The target is a chemoreceptor zinc-binding protein from Pseudomonadota.

Target sequence: MSAFFFQRINDHIQYLNRLQRALDKAEDFTCSTCHECKLGIWFDQEGKDEVTACGMDPQALAEPHTAFHDACFRALECRHAGDAAGERAAITEMYKHSNTLINLLMELDKAGQAKK

Starting minibinder: SEEQLIKMVKIARLMVRQVLSADPEYRKSGSGVSLINMIMKIIEDLIERTKGNPALYKKLKEMYEELKRLREALQ

Predicted structure:
Amino acid sequence: MSAFFFQRINDHIQYLNRLQRALDKAEDFTCSTCHECKLGIWFDQEGKDEVTACGMDPQALAEPHTAFHDACFRALECRHAGDAAGERAAITEMYKHSNTLINLLMELDKAGQAKK
Amino acid sequence: SEEQLIKMVKIARLMVRQVLSADPEYRKSGSGVSLINMIMKIIEDLIERTKGNPALYKKLKEMYEELKRLREALQ
């Protein structure tokens, strides 16, 4: 079984792109839980074992991923309430956690590639 | 492996095309710049990993410069 963590980075970037477009255009966007996005589905089914095989605690990846989705819900709640400052703060947290998540996935991808 | 690097570069190109095709008006938000910065970091990592493959390296440098120009136009 191949650990292709770069595809997981793409899955998250695709989610971010759809979310960003919805937020910028005030279009409808239903925030998923961390178990419902493509990255989360992979993580629940295969990813925990693949991450462990590369020497990383799966929880280290799960924490920023969960925090990202929590911030996404907060951003939408703030927008619906007309709280622009709260929405901006939540979006900042979304990108902070995405940055952490993607950095970890890049490290995993390098570790997986080095092992063949 | 070289095959995996080629696949990663193809995926990176798709990320870049999505950003470049977005409505310029909406990319001017601070979030749009953050997304561009994240993709540029991913490309920087790939550039380092493809130094041994001139064709892939060149494609990645071109993508990086496109994103850099877009970011400058938004700032």

The structures and effects described here are computed predictions of the binding interface, not measurements.

## Variant 1: positions 31 and 46

Swapping the binder's serine 31 to arginine and leucine 46 to phenylalanine gives a far poorer predicted binder. Ser31 hydrogen-bonds to the target's Gln20 and, through its backbone, to Tyr95. Arginine loses these bonds and simply rests against Ile91 and Tyr95. Phe46 still meets the target's Phe6, but the binder's Met8, Met15 and Ile42 lose touch with that ring, possibly through crowding. The starting design remains the template, the best design so far, on which each variant is built.

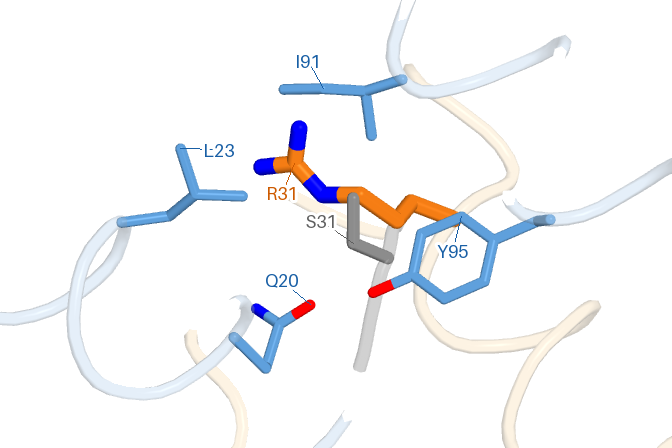
Serine 31 to arginine, with the old side chain in gray, the new one in orange, and the target's Gln20, Ile91 and Tyr95 in blue. Throughout, dashed lines are the polar contacts of just the one model drawn; only those that persist from model to model count as bonds in the text.

## Variant 2: positions 11, 18, 41 and 49

With isoleucine 11 to glutamine, glutamine 18 to valine, lysine 41 to leucine and arginine 49 to tryptophan, predicted affinity decreases sharply. Gln11 trades contact with the target's Phe4 for a hydrogen bond to Gln7, and Val18 cannot keep the old bond to Gln14. Leu41 settles against the target's Met106, but uncharged Trp49 gives up a salt bridge to Asp109. The binder also shifts position, making the loss hard to trace.

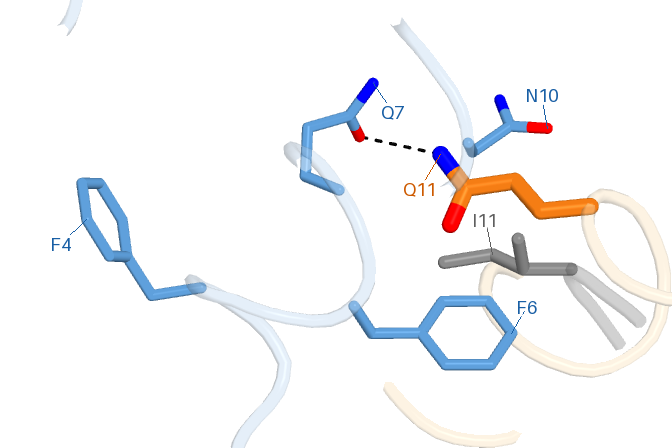
Isoleucine 11 to glutamine, beside the target's Phe4, Phe6, Gln7 and Asn10.

## Variant 3: positions 1, 8, 15 and 49

This variant combines serine 1 to threonine, methionine 8 to leucine, methionine 15 to arginine and arginine 49 to glutamine. The modelled interaction gets much weaker, and the binder cannot be placed reliably. In the template, Met15 lies against the target's Phe6, Ile9, Asn10 and Ile13, a mostly oily patch that probably suits a charge badly. Glutamine at 49 also cannot form the salt bridge.

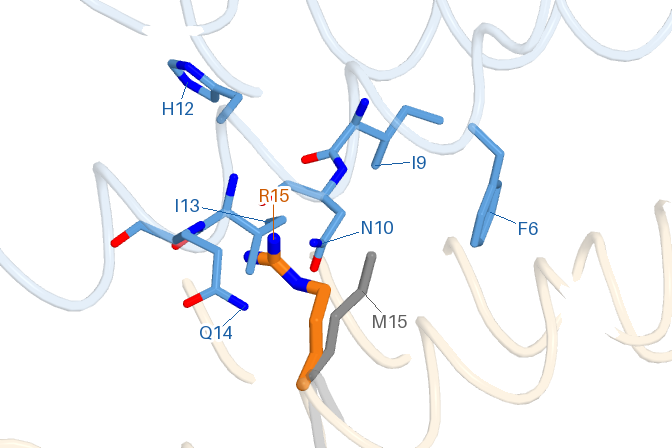
Methionine 15 to arginine, overlaid on the template's pose near the target's Phe6, Ile9, Asn10 and Ile13.

## Variant 4: positions 7, 12, 41 and 49

Predicted affinity falls steeply with lysine 7 to glutamate, alanine 12 to serine, lysine 41 to glutamate and arginine 49 to isoleucine. No dependable complex emerges to inspect. The template's Lys7 leans on the target's Phe4, and Ala12 grazes Phe6, so the swaps bring an acid and a hydroxyl near aromatic rings. That may contribute, as may losing Arg49's charge.

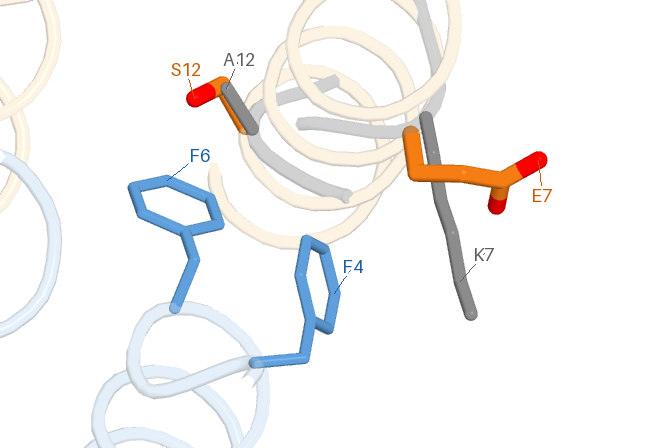
Lysine 7 to glutamate and alanine 12 to serine, overlaid on the template's pose by the target's Phe4 and Phe6.

## Variant 5: positions 7, 12, 26 and 49

Lysine 7 to glutamine, alanine 12 to aspartate, tyrosine 26 to glutamate and arginine 49 to leucine together make a much poorer predicted binder. Its placement is uncertain, but the template suggests some mismatches. Asp12 would put a charge near the target's Phe6, Glu26 could be repelled by Asp24, which the tyrosine touches, and Leu49 offers Asp109 no partner.

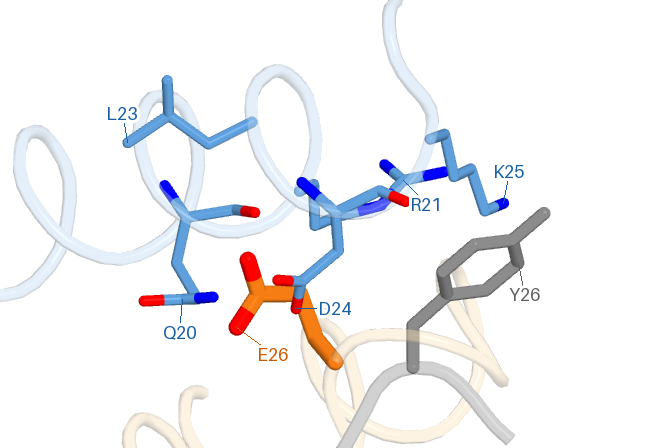
Tyrosine 26 to glutamate, overlaid on the template's pose near the target's Gln20, Arg21, Asp24 and Lys25.

## Variant 6: positions 11 and 49

After isoleucine 11 to leucine and arginine 49 to glutamate, the modelled interaction is far weaker. The binder finds no clear resting place. Leucine preserves the oily character that faces the target's Phe4 and Phe6, whereas glutamate turns attraction to Asp109 into likely repulsion. The charge reversal is the stronger suspect, though it is not tested alone.

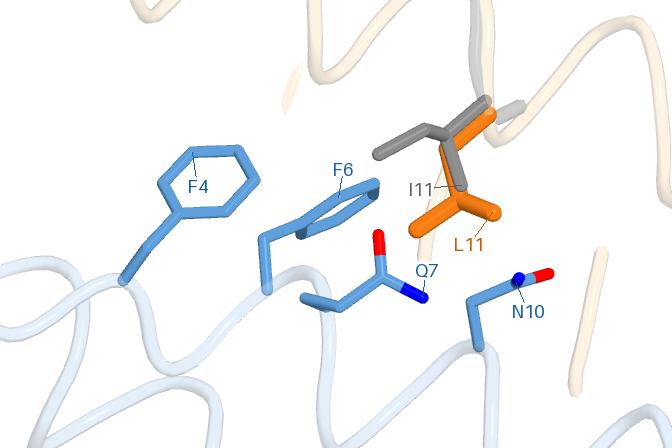
Isoleucine 11 to leucine, overlaid on the template's pose beside the target's Phe4, Phe6, Gln7 and Asn10.

## Variant 7: positions 11 and 15

Here the swaps are isoleucine 11 to valine and methionine 15 to isoleucine, and predicted affinity decreases greatly. Both original residues touch the target's Phe6 and Asn10, and the new complex is too uncertain to read. Since the replacements are still hydrophobic, shape may be the issue: isoleucine branches next to the backbone and lacks methionine's flexible reach.

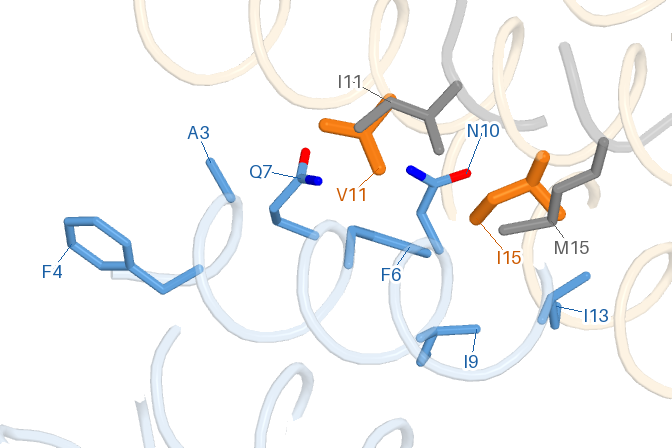
Methionine 15 to isoleucine and isoleucine 11 to valine, with the target's Phe6, Ile9, Asn10 and Ile13.

## Variant 8: positions 4 and 8

Changing glutamine 4 to arginine and methionine 8 to tyrosine gives a better predicted binder. Gln4 only rests on the target's Gln113, while the longer, positive Arg4 adds a salt bridge to Asp109 and hydrogen bonds around Ser2 and Ala3. Tyr8 keeps methionine's contact with the target's Phe4 and Phe6 and also hydrogen-bonds to Asp109 and Gln113. A ring tipped with a hydroxyl seems well suited to this border between oily and polar surface. The pair shares the credit, and both swaps enter the template.

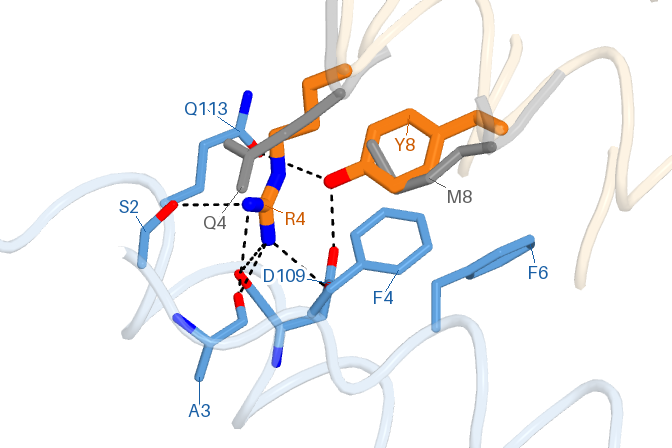
Glutamine 4 to arginine and methionine 8 to tyrosine, with the target's Ser2, Phe4, Phe6, Asp109 and Gln113.

## Variant 9: positions 14, 18, 22 and 35

The modelled interaction gets stronger with leucine 14 to glutamate, glutamine 18 to alanine, alanine 22 to serine and leucine 35 to isoleucine. Leu14 has no lasting contact, but Glu14 hydrogen-bonds to the target's Asn10 and, through its backbone, to Gln14. Ala18 gives up glutamine's contacts and makes a backbone bond to the target's Asn17, which Ser22 only brushes. Ile35 leaves Asn17 but stays on Leu16 and Tyr95.

The new polar bonds plausibly help, even as Arg4 loses some of its own. All four swaps carry forward.

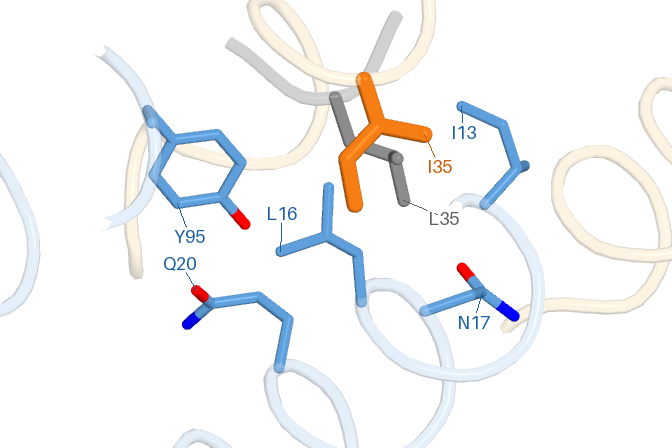
Leucine 35 to isoleucine, among the target's Ile13, Leu16, Asn17 and Tyr95.

## Variant 10: positions 12 and 29

Alanine 12 to tyrosine, paired with serine 29 to alanine, produces a large drop in predicted affinity. The model cannot settle on a binding position. Ala12 sits at the edge of the target's Phe6, where a bulky ring may not fit, and alanine at 29 lacks the hydroxyl for serine's hydrogen bond to Asp24.

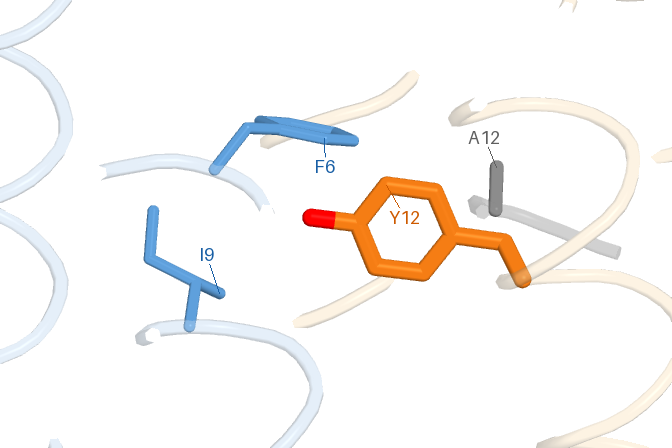
Alanine 12 to tyrosine, overlaid on the template's pose next to the target's Phe6 and Ile9.

## Variant 11: positions 39 and 42

Swapping isoleucine 39 to tyrosine and isoleucine 42 to histidine makes the modelled interaction much weaker. In the template, Ile39 covers the target's Ile13, and Ile42 nestles among Phe6, Ile9 and Ile102. The variant has no trustworthy structure, but rigid rings with polar atoms probably fit this oily surface poorly.

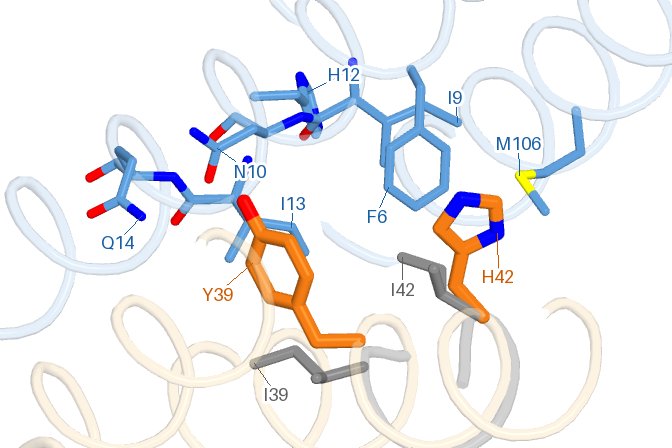
Isoleucine 42 to histidine and isoleucine 39 to tyrosine, overlaid on the template's pose by the target's Phe6, Ile9 and Ile13.

## Variant 12: positions 4 and 46

The combination of arginine 4 to histidine and leucine 46 to phenylalanine is a far poorer predicted binder. How it would sit is unresolved. Histidine is shorter than Arg4, which now rests on the target's Gln113, and is mostly uncharged. Phe46 also appears in variant 1, so crowding at the target's Phe6 is a possible common cause.

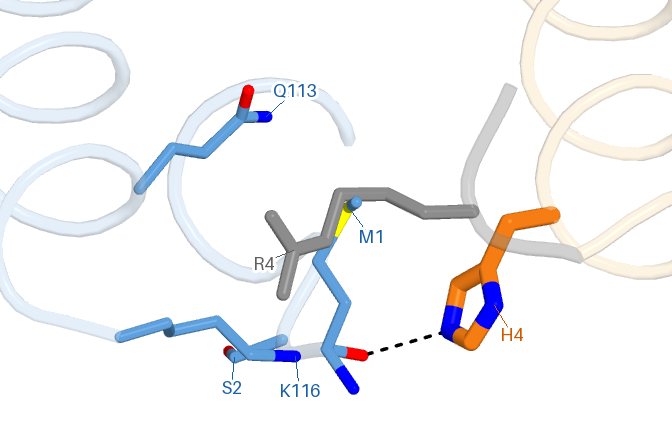
Arginine 4 to histidine, near the target's Met1, Ser2, Gln113 and Lys116.

## Variant 13: positions 11 and 18

With isoleucine 11 to valine and alanine 18 to serine, predicted affinity is about the same. Val11 keeps the contacts with the target's Phe6 and Asn10, and Ser18 hydrogen-bonds to Asn17, as alanine's backbone does. The template is unchanged. Valine's tolerance here points toward the Met15 swap as the trouble in variant 7, although that variant has an earlier template.

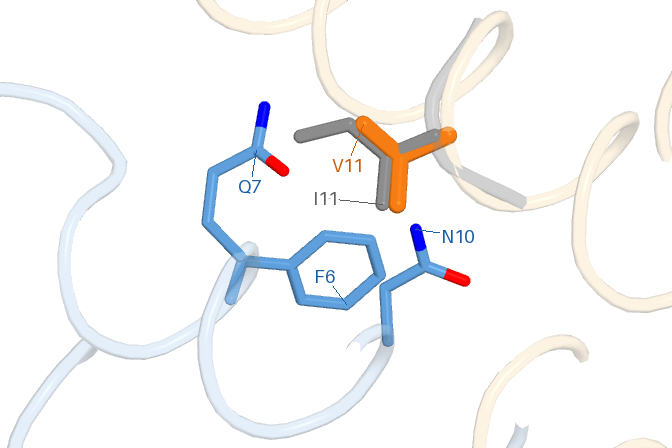
Isoleucine 11 to valine, beside the target's Phe6, Gln7 and Asn10.

## Variant 14: positions 11 and 42

Next come isoleucine 11 to threonine and isoleucine 42 to tryptophan, and the modelled interaction gets far weaker. No credible arrangement is found. Threonine is valine-sized but would bring a hydroxyl toward the target's Phe6. Tryptophan may be too large for the space among Phe6, Ile9 and Ile102, echoing the result with a histidine ring there.

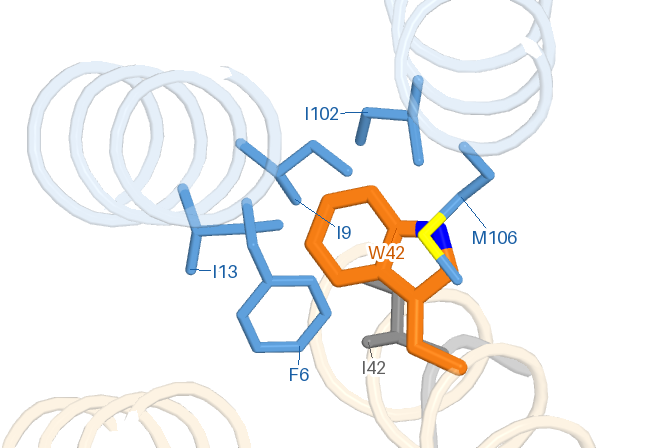
Isoleucine 42 to tryptophan, overlaid on the template's pose among the target's Phe6, Ile9, Ile13 and Ile102.

## Variant 15: positions 11, 32, 34 and 38

Predicted affinity increases with isoleucine 11 to leucine, glycine 32 to leucine, serine 34 to valine and methionine 38 to phenylalanine. Leu11 keeps the target's Phe6 and Asn10 and adds Gln7. Val34 gives Tyr95 an oilier partner than serine, and Phe38 takes over methionine's site among Ile13, Leu16, Tyr95, Ser98, Asn99 and Ile102. Leu32, like the glycine, makes no regular contact, though it may steady its helix. Elsewhere, Arg4 regains its bridge to the target's Asp109, while Tyr8 loses its bond to Gln113.

No swap can be singled out, and all four join the template. Leucine's fit at 11 adds to the suspicion on Glu49 in variant 6.

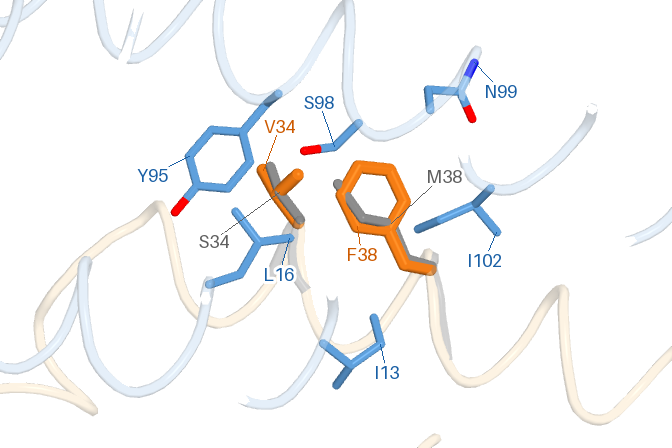
Methionine 38 to phenylalanine and serine 34 to valine, with the target's Ile13, Leu16, Tyr95 and Ile102.

## Variant 16: positions 17, 23, 26 and 38

Arginine 17 to aspartate, aspartate 23 to tyrosine, tyrosine 26 to glycine and phenylalanine 38 to glutamine leave the modelled interaction essentially unchanged. Position 17 stays clear of the target. Tyr23 loses salt bridges to the target's Arg21 and Lys25, and Gly26 gives up tyrosine's hold on Asn17, Gln20 and Arg21. Gln38 touches much less than the ring does, but keeps Ile102 and hydrogen-bonds to Ser98.

The binder's Ser22, Glu25 and Arg27 pick up contacts, while Ser29 loses its bond to the target's Asp24 and Arg4 its salt bridge. The contacts do not fully explain the even result, and the template stays as it is.

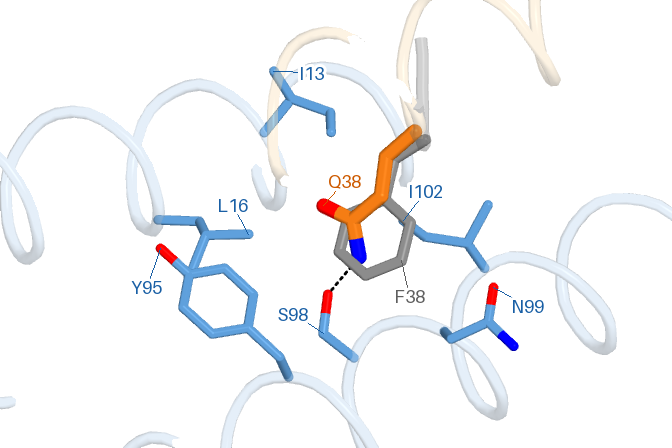
Phenylalanine 38 to glutamine, among the target's Leu16, Tyr95, Ser98 and Ile102.

## The final design

The best design is variant 15, which carries the swaps of variants 8 and 9 along with its own. It is a far better predicted binder than the start, with a confidently modelled interface.

Final sequence: SEERLIKYVKLAREMVRAVLSSDPEYRKSGSLVVIINFIMKIIEDLIERTKGNPALYKKLKEMYEELKRLREALQ

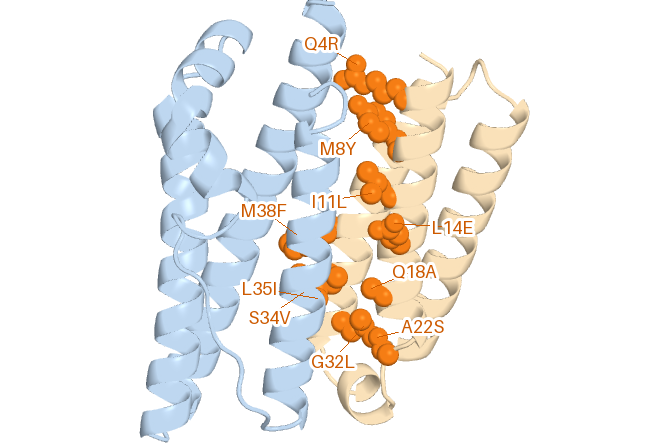
The whole final complex, with the target in pale blue, the binder in pale orange, and side chains that differ from the start as orange spheres.

## What this target wants

Because the swaps come in groups, preferences at single positions are inferences. The predictions favor a closely fitted hydrophobic core over the target's Phe6, Ile9, Ile13 and Ile102. On the binder, that means methionine at 15, isoleucine at 39 and 42, leucine at 46, a small alanine at 12, and leucine, isoleucine or valine at 11. Val34, Ile35 and Phe38 extend this surface toward the target's Leu16 and Tyr95, beside a small Ser31.

Around the core, they favor polar partners: Arg4, Tyr8 and Arg49 for the target's Asp109, Glu14 for Asn10, and Asp45, which is never varied, for Lys110. Binder positions 18, 23, 26 and 38 appear more forgiving.

The changes to avoid are rings at 12, 39, 42 or 46, charged or branched replacements for Met15, and the loss of Arg49. Every variant containing one of these is a much poorer predicted binder.